Substitutions in a nanobody against the conserved repeat domain protein of Saprospira grandis

The target is the conserved repeat domain protein from Saprospira grandis, and the binder is a nanobody; each chain is numbered sequentially as shown.

Target sequence: MQDSSIVVKMEKPRNAAAPTAFTPNNDGNNDRFFIQGDEKVEQVLVFRVYDRWGELVYEGVDLDPNDPQQGWDGSFKGKPMNSGVYAWYAEVLYIDGETAVIKGAVNLLR

Starting nanobody, the first reference: QVQLQESGGGLVQPGGSLRLSCAASGTIDDIDLMGWYRQAPGKERELVASIFDERHPHYAESVEGRFTISRDNVKNTLYLQMNSLKPEDTAMYYCRDIMDNSWGQGTQVTVSS

Here is the predicted structure of the unmutated complex.
């Protein structure tokens, strides 16, 4: 009879997140709001941003994480949005095929 | 999947008060953007109040000072206290979880002049 050992290791959490603030003032820093993730995040299936009235001001589908060009520039219908708090929602696909919903708030600072 | 059920509507005289409740079947936490909407006959549905920062409600100008939105995250319930009601407040009132795009069935508020 062969002895067997089972080693259970807690993997690091699969991290996908978004910043709590951004400054879309075209200075090259924090100008875009986008989903960030570690190497276990394969894709952002959907990413939405809402104003305080519940209006959808940004939507992206099938986005790459960590790509500022695949994020919100703080504008809607060609006009810059006011400073304030916006709600966001994302569905993220991990490399193991599982998905998760993440959501939060972001401060747009001008 | 969150289900929302409103209650507390009814018929009230001008100047009266009502408290609407919205019970959620799932957890409501501090980052969930929640709102009350209303639709009067012949009008588009409009936001009445919202709350997504536990400390920062937002109100439509027409109800500010008269209505108070609040939430009890232990009971998973959203409230709308409506004071100094006017006939113009007559509408079907809906609870919404904005980011999930979940709506309740509505509760009627009628303010008779």
């Amino acid at each position: 009879m062969q002895d067997s050992s089972i080693v259970v290791k807690m993997e690091k959490p699969r991290n996908a997140a978004a910043p709590t603030a951004f400054t879309p003032n075209n200075d090259g820093n924090n100008d875009r709001f986008f989903i960030q993730g570690d190497e276990k995040v394969e894709q952002v299936l959907v990413f939405r941003v809402y104003d305080r009235w519940g209006e959808l001001v940004y939507e992206g589908v099938d986005l790459d994480p960590n790509d500022p060009q695949q994020g919100w520039d703080g504008s809607f219908k060609g006009k810059p949005m006011n400073s304030g708090v916006y709600a966001w929602y994302a569905e993220v696909l991990y490399i193991d095929g599982e998905t998760a919903v993440i959501k939060g708030a972001v401060n747009l600072l001008r | 999947q969150v289900q929302l059920q409103e209650s507390g509507g009814g018929l009230v005289q001008p100047g009266g008060s009502l408290r609407l409740s919205c019970a959620a079947s799932g957890t409501i936490d501090d980052i969930d953007l929640m709102g009350w909407y209303r639709q009067a006959p012949g009008k588009e549905r409009e936001l009445v109040a919202s709350i997504f920062d536990e400390r920062h409600p937002h109100y439509a100008e027409s109800v500010e000072g008269r209505f108070t939105i609040s939430r009890d995250n232990v009971k998973n319930t959203l409230y709308l206290q409506m004071n100094s009601l006017k006939p113009e407040d007559t509408a079907m009132y809906y609870c919404r979880d904005i980011m999930d795009n979940s709506w309740g069935q509505g509760t009627q508020v009628t303010v008779s002049s």

Structures and binding outcomes alike are computed here, not measured, so every effect on binding is a prediction.

Problem: In the starting design, Phe52 of the binder's CDR2 lies against the target's Arg52 and Val85. What happens with the substitution phenylalanine 52 to leucine, which trades an aromatic ring for a smaller aliphatic chain?

Solution: Predicted affinity increases, and Leu52 enters the reference. The new side chain rests on the target's Ala87 instead of Arg52 and Val85. A likely reason is size: a compact nonpolar group may suit a small nonpolar neighbor such as alanine.

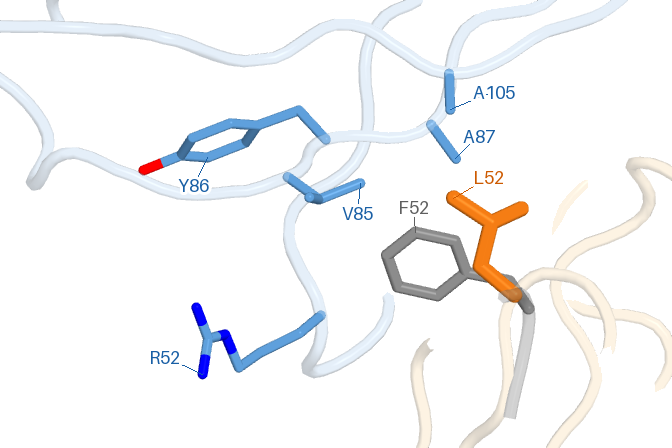
Close-up of phenylalanine 52 to leucine, old side chain gray and new one orange, with target residues including Arg52, Val85 and Ala87 in blue. The close-ups each come from a single predicted structure, whose polar contacts are dashed; the description keeps to bonds found in a majority of the models.

Problem: Two leucines of the binder, Leu33 in CDR1 and Leu52 in CDR2, both touch the target's Ala87. The next design makes both aromatic: leucine 33 to phenylalanine and leucine 52 to phenylalanine. Does more ring surface help?

Solution: Predicted affinity stays about the same, so the reference keeps both leucines. Phe33 reaches the target's Tyr50 as well as Ala87, and Phe52 covers Ala87, Gly104 and Ala105. Meanwhile the binder's Ile31 lets go of Lys103 and Gly104. Perhaps the gains and losses cancel, though the pair cannot be separated.

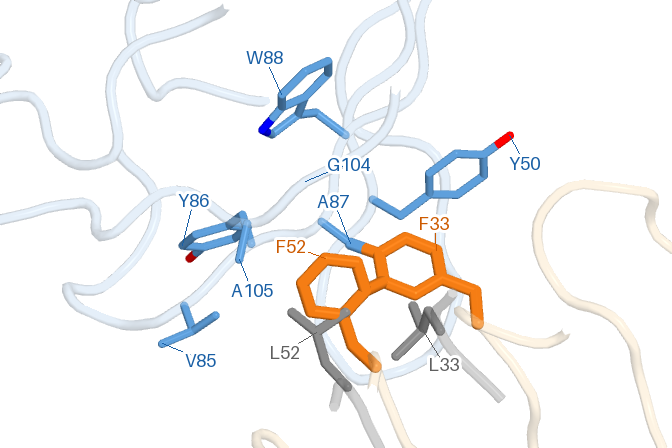
Close-up of leucine 33 to phenylalanine and leucine 52 to phenylalanine, with target residues including Tyr50, Ala87, Gly104 and Ala105.

Problem: The binder's Ile31, in CDR1, sits against the target's Lys103 and Gly104, while His56, in CDR2, has only marginal contact with Val85. What do isoleucine 31 to tyrosine and histidine 56 to tyrosine do together?

Solution: Predicted affinity increases, and both tyrosines join the reference. Tyr31 keeps the neighbors isoleucine had, while Tyr56 now lies firmly against the target's Val85. The larger ring at position 56 plausibly offers more surface to that valine, but the two substitutions are not tested apart.

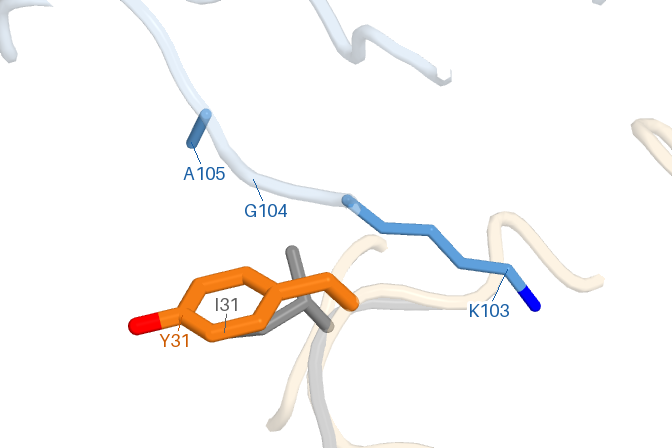
Close-up of isoleucine 31 to tyrosine, with target residues Lys103, Gly104 and Ala105.

Problem: Met99 of the binder's CDR3 nestles among the target's Tyr50, Ala87, Trp88, Tyr89 and Lys103. His58, in CDR2, covers Arg52 and Trp53. How does the reference respond to histidine 58 to isoleucine with methionine 99 to lysine?

Solution: Predicted affinity decreases greatly, and neither substitution is kept. The model gives no trustworthy placement of this design on the target, so its new contacts cannot be read. One plausible factor is that Lys99 would bring a positive charge close to the target's own Lys103, but the share of each change is unknown.

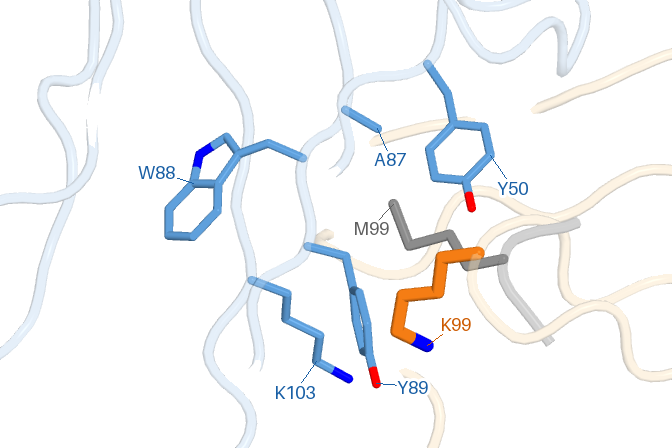
Close-up of methionine 99 to lysine, with target residues Tyr50, Ala87, Trp88, Tyr89 and Lys103.

Problem: Suppose position 99 receives an aromatic residue instead, through methionine 99 to tyrosine, alongside serine 50 to aspartate in CDR2. In the reference, the side chain of Ser50 hydrogen-bonds to the backbone of the target's Arg52, and Met99 still holds its five neighbors. Is this a better pairing?

Solution: Here too predicted affinity falls by a large margin, and the reference is unchanged. The binding position is too uncertain to show what Asp50 or Tyr99 would touch. Tyrosine is bulkier and stiffer than methionine, which may make it harder to fit in the same place; the combined result cannot confirm that.

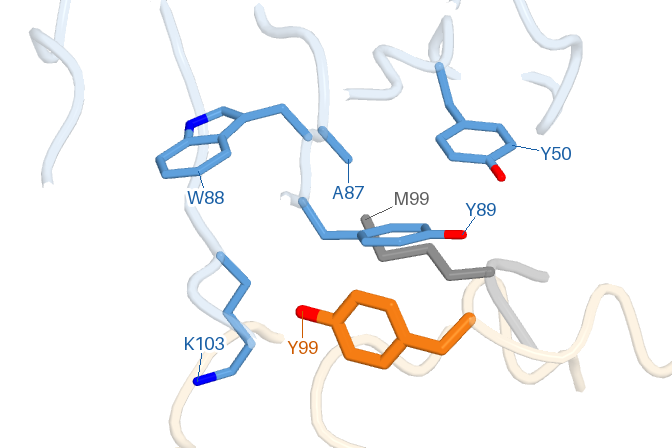
Close-up of methionine 99 to tyrosine, with target residues Tyr50, Ala87, Trp88, Tyr89 and Lys103.

Problem: Asp32 in the binder's CDR1 forms a salt bridge with the target's Lys103, and Leu52 rests on Ala87 and Ala105. The design under test carries aspartate 32 to serine and leucine 52 to glutamate. Can a charge be removed at one position and added at the other?

Solution: Not according to the model: predicted affinity decreases sharply, and both original residues stay. No reliable arrangement of the complex emerges. Serine has no charge to pair with Lys103, and that may contribute, although the effect of Glu52 is mixed in with it.

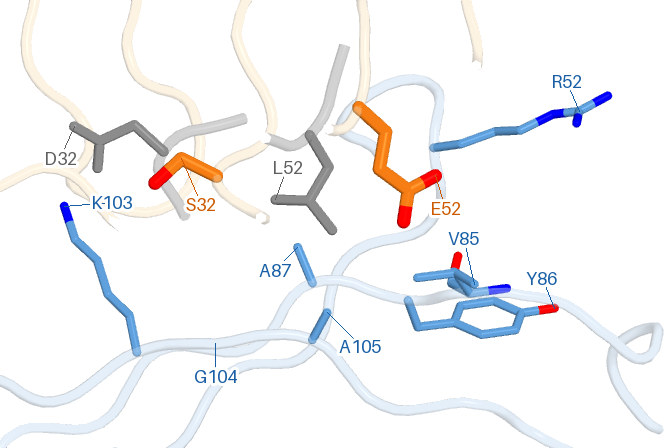
Close-up of leucine 52 to glutamate and aspartate 32 to serine, with target residues including Ala87, Lys103 and Ala105.

Problem: Leu33 of the binder touches the target's Ala87, and Tyr56 lies on Val85. What follows from leucine 33 to lysine combined with tyrosine 56 to tryptophan, one substitution adding a charge and the other enlarging a ring?

Solution: The result is a large decrease in predicted affinity, so Leu33 and Tyr56 remain. Again the modelled pose is too unsure for contacts to be assigned. A charged lysine is probably a poor replacement for leucine beside a nonpolar alanine, but tryptophan 56 could also share the blame.

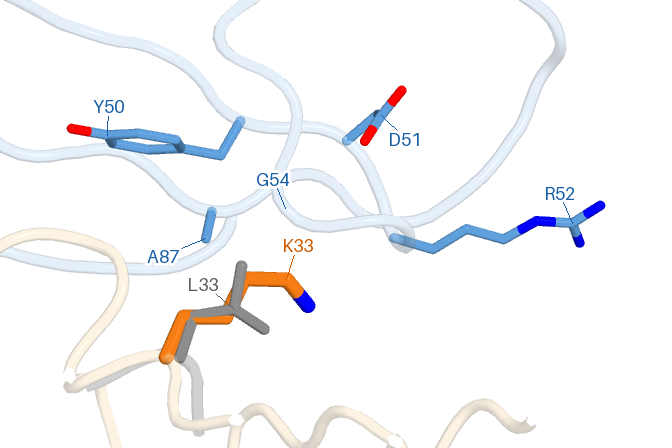
Close-up of leucine 33 to lysine, with target residues Tyr50, Asp51, Arg52, Gly54 and Ala87.

Problem: Tyr31 of the binder borders the target's Lys103 and Gly104, and Leu52 covers Ala87 and Ala105. Does the interface tolerate smaller groups at both places, through tyrosine 31 to proline and leucine 52 to serine?

Solution: Predicted affinity drops greatly, and the reference carries on with Tyr31 and Leu52. The computed complex is not settled enough to reveal replacement contacts. Serine is smaller and more polar than leucine, so it likely offers less to the two alanines; what proline contributes remains open.

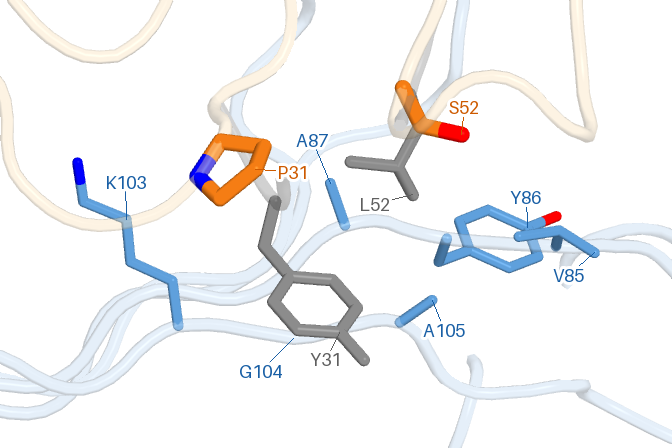
Close-up of leucine 52 to serine and tyrosine 31 to proline, the variant laid onto the earlier design's pose, with target residues including Ala87, Lys103 and Gly104.

Problem: His58 of the binder lies on the target's Arg52 and Trp53, while Asp53, also in CDR2, has no steady contact with the target. The next design moves the negative charge, in effect, with aspartate 53 to leucine and histidine 58 to aspartate. What does the target make of it?

Solution: Predicted affinity increases, and Leu53 and Asp58 become part of the reference. Asp58 keeps both neighbors and adds a salt bridge with the target's Arg52, while Leu53 still finds no steady partner. Elsewhere, the binder's Leu33 and Tyr56 gain contact with Arg52, and Ser50 with Trp53. The attraction of opposite charges at position 58 is a likely help, but the two substitutions are never separated.

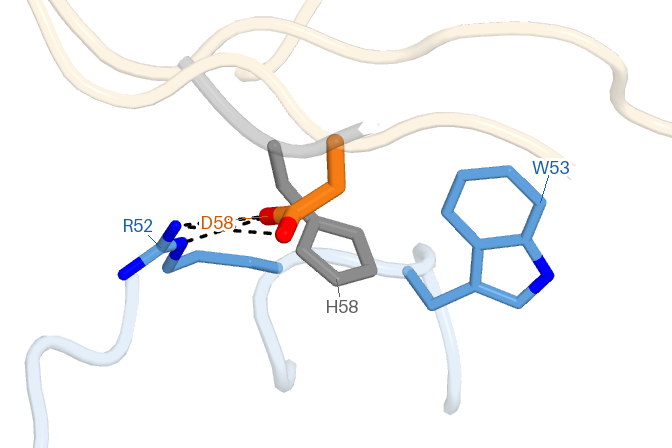
Close-up of histidine 58 to aspartate, with target residues Arg52 and Trp53.

Problem: Asp32 returns to the question, this time alone. It still touches the target's Lys103 and forms a salt bridge with it. What does aspartate 32 to threonine change?

Solution: Predicted affinity decreases, though not drastically, and Asp32 stays. Thr32 sits against the target's Gly104 instead, and the binder's Leu33 gains Ala87, but Tyr31 loses Lys103, Gly104 and Ala105. Since this is a single substitution, the loss belongs to it, and the missing negative charge is a reasonable explanation.

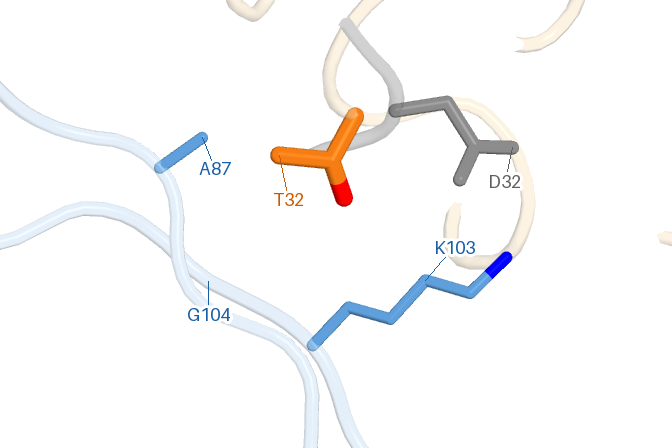
Close-up of aspartate 32 to threonine, with target residues Ala87, Lys103 and Gly104.

Problem: Glu54 and Arg55, both in the binder's CDR2, make no steady contact with the target. Do glutamate 54 to asparagine and arginine 55 to glutamate matter at all?

Solution: They do in the prediction: affinity increases, and Asn54 and Glu55 enter the reference. Yet neither new residue gains a steady target contact, so the contacts do not explain the improvement. Nor is it clear which of the two is responsible.

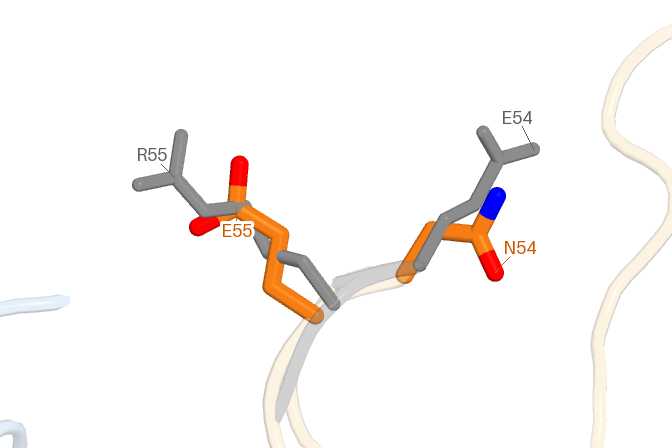
Close-up of glutamate 54 to asparagine and arginine 55 to glutamate, with no target residue close enough to be drawn.

Problem: Asp100 in the binder's CDR3 forms a salt bridge with the target's Lys103. What is the effect of aspartate 100 to proline, a single substitution that swaps a charged side chain for an uncharged, rigid one?

Solution: Predicted affinity decreases greatly, and the reference retains Asp100. Pro100 leans on the target's Tyr89, but the salt bridge is gone, and the binder's Ser50 and Ala60 both lose contact with Trp53. Losing the charge that pairs with Lys103 probably accounts for at least part of the cost.

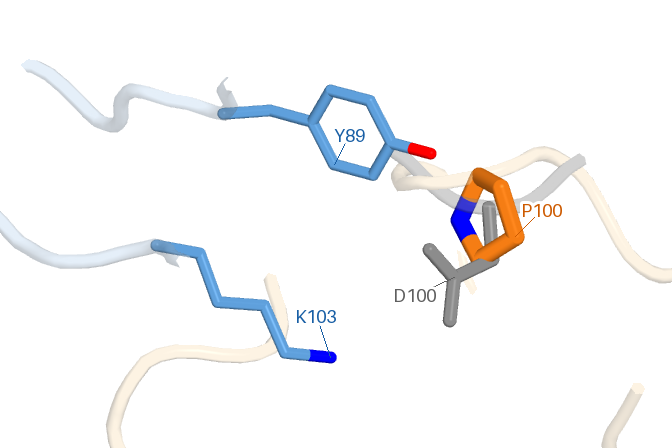
Close-up of aspartate 100 to proline, with target residues Tyr89 and Lys103.

Problem: Tyr59, toward the end of the binder's CDR2, only grazes the target's Trp53. Can a bigger aromatic group make more of that position, through tyrosine 59 to tryptophan?

Solution: Predicted affinity decreases, and Tyr59 is kept. Trp59 has the same marginal contact with Trp53 as tyrosine had. The contacts therefore give no reason for the loss, which must lie in something they do not show.

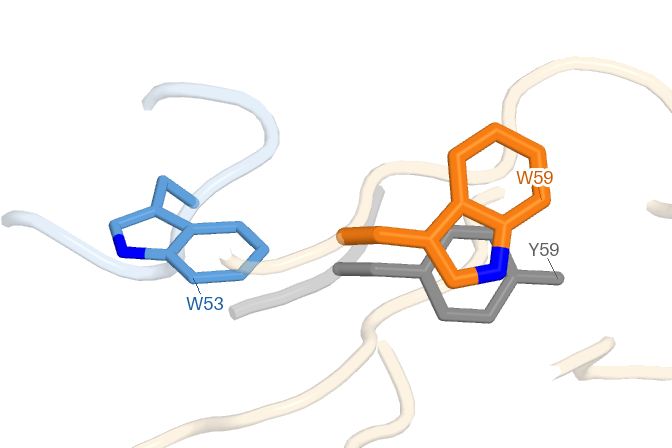
Close-up of tyrosine 59 to tryptophan, with target residue Trp53.

Problem: Tyr56 of the binder rests on the target's Arg52 and Val85. Nearby, Asp58 touches Arg52 and Trp53 and holds its salt bridge with Arg52. What if the ring moves from one position to the other, with tyrosine 56 to glutamine and aspartate 58 to tyrosine?

Solution: A large decrease in predicted affinity follows, and both residues stay as they are. Gln56 has no steady contact. Tyr58 still covers Arg52 and Trp53 but, being uncharged, cannot keep the salt bridge. Ser50 and Ala60 of the binder also lose Trp53, and Asp100 loses its salt bridge with Lys103. The lost charge pairing at position 58 may matter, but the changes come as a pair.

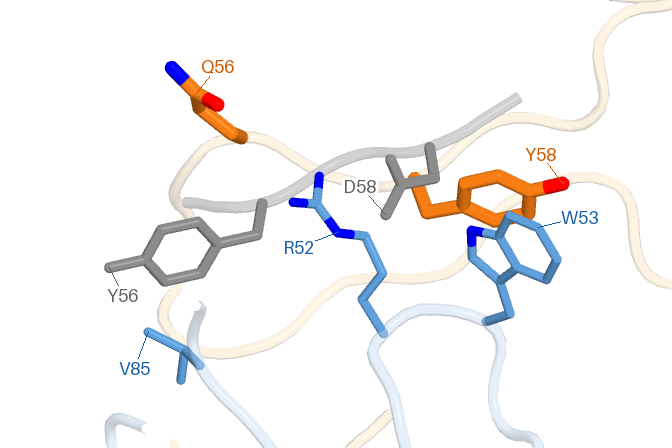
Close-up of aspartate 58 to tyrosine and tyrosine 56 to glutamine, with target residues Arg52, Trp53 and Val85.

Problem: In the current reference, Leu53 of the binder does reach the target, resting on Ala105, while Tyr59 remains at the margin near Trp53. What do leucine 53 to aspartate and tyrosine 59 to leucine do?

Solution: Predicted affinity decreases by a large amount, and neither is adopted. Asp53 makes no steady contact, and Leu59 is as marginal as tyrosine was. The binder's Ser50 also comes away from Trp53, and Asp100 loses its salt bridge with Lys103. A charged aspartate is likely a poor substitute for leucine beside Ala105, though the change at position 59 may contribute.

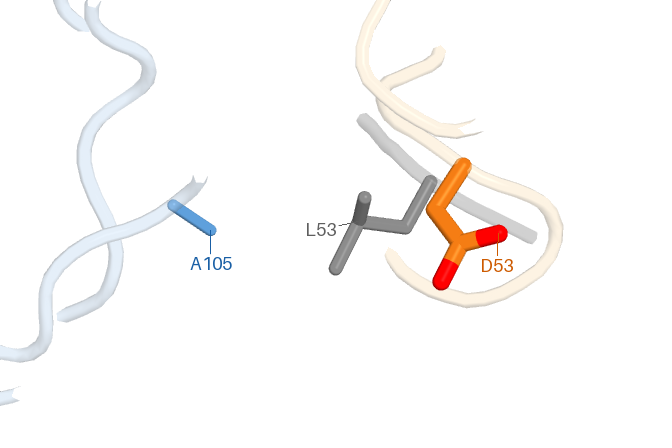
Close-up of leucine 53 to aspartate, with target residue Ala105.

Problem: Ser50 of the binder uses its side chain to hydrogen-bond to the backbone of the target's Arg52 and also lies on Trp53. Asp100 pairs with Lys103. Could larger or more nonpolar groups serve better, as in serine 50 to tryptophan with aspartate 100 to valine?

Solution: Predicted affinity falls steeply, and the reference stands. The model cannot place this design convincingly, so no new contacts can be described. Valine carries no charge to pair with Lys103, which is one likely cost; the much larger Trp50 may be another problem, and the design does not distinguish them.

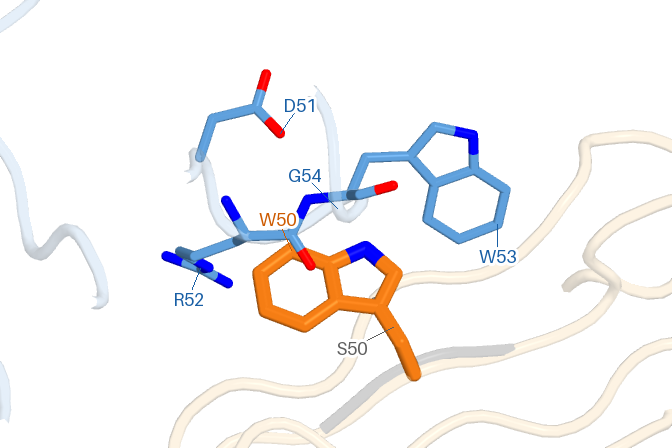
Close-up of serine 50 to tryptophan, the variant laid onto the earlier design's pose, with target residues Asp51, Arg52, Trp53 and Gly54.

Problem: Tyr56 of the binder, against the target's Arg52 and Val85, is now changed on its own. What does tyrosine 56 to proline do?

Solution: Predicted affinity decreases greatly, so Tyr56 remains. Pro56 makes no steady contact with the target. The binder's Glu55 picks up Val85, but Ser50 and Ala60 lose Trp53. The smaller proline, without an aromatic ring, probably cannot replace the surface that tyrosine provides.

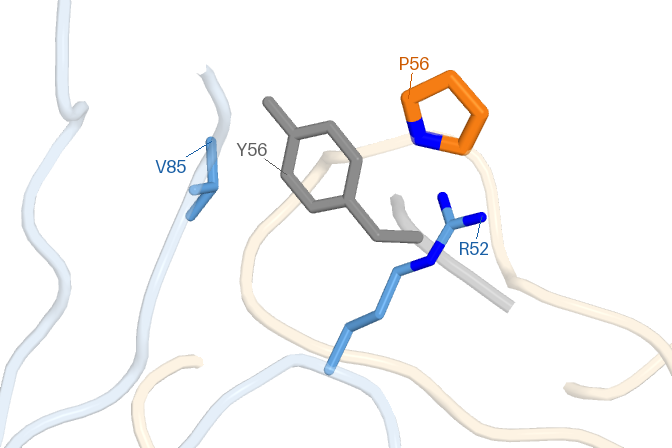
Close-up of tyrosine 56 to proline, with target residues Arg52 and Val85.

Problem: Ser50 is also examined alone, still bonded to the backbone of the target's Arg52 and touching Trp53. How does serine 50 to arginine fare?

Solution: Predicted affinity decreases greatly, and Ser50 is retained. No dependable pose is found, so the fate of the old contacts is unknown. Arginine is far larger than serine and brings a positive charge near the target's positively charged Arg52, a plausible source of trouble.

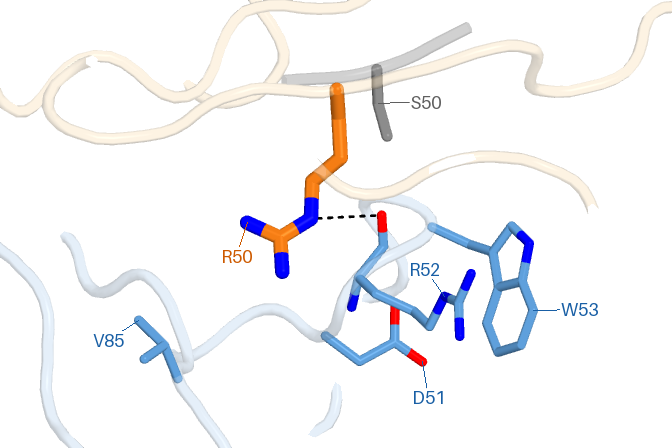
Close-up of serine 50 to arginine, with target residues Asp51, Arg52, Trp53 and Val85.

The best design overall is the reference that gained Asn54 and Glu55. It also carries Tyr31, Leu52, Leu53, Tyr56 and Asp58, and its predicted affinity is far higher than that of the starting design.

Final nanobody: QVQLQESGGGLVQPGGSLRLSCAASGTIDDYDLMGWYRQAPGKERELVASILLNEYPDYAESVEGRFTISRDNVKNTLYLQMNSLKPEDTAMYYCRDIMDNSWGQGTQVTVSS

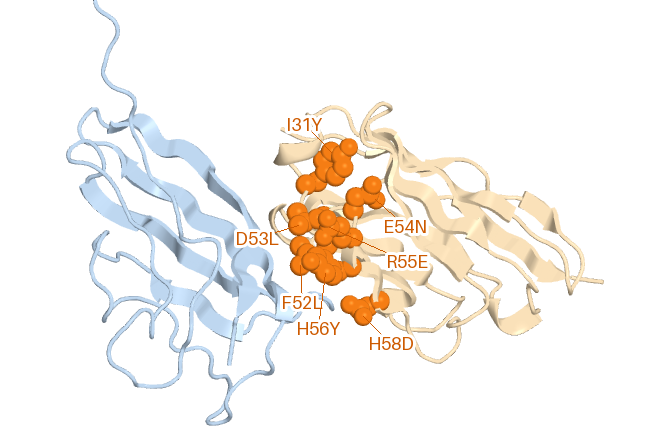
The whole final complex, target pale blue and binder pale orange, with the side chains that differ from the start shown as orange spheres.

What does this target want from a binder? The predictions favor negative charge opposite its two basic residues. Asp100 pairs with Lys103, and replacing it with proline alone is very costly. Asp32 makes the same pairing in earlier references; the final model no longer shows it, but threonine there lowers predicted affinity. Asp58 pairs with Arg52, although its benefit is never isolated.

Around the alanines and Val85, the predictions favor nonpolar and aromatic side chains. Leucine suits positions 33, 52 and 53, with phenylalanine apparently tolerated at 33 and 52 together. Polar or charged replacements there do badly, always with a partner change. Tyrosine suits position 56, where proline alone is very costly. Methionine suits position 99, among the target's aromatic residues; lysine and tyrosine both fail there, but only in combinations.

Position 50 calls for a small side chain that can hydrogen-bond, as serine does with the backbone of Arg52. Arginine alone is strongly disfavored, and aspartate and tryptophan also fail in combinations. Tyrosine is best kept at position 59, for reasons the contacts leave open, as they do for the gain from Asn54 and Glu55. The things to avoid are losing the charge at position 100, adding bulk or positive charge at position 50, and putting charge where leucine meets the alanines.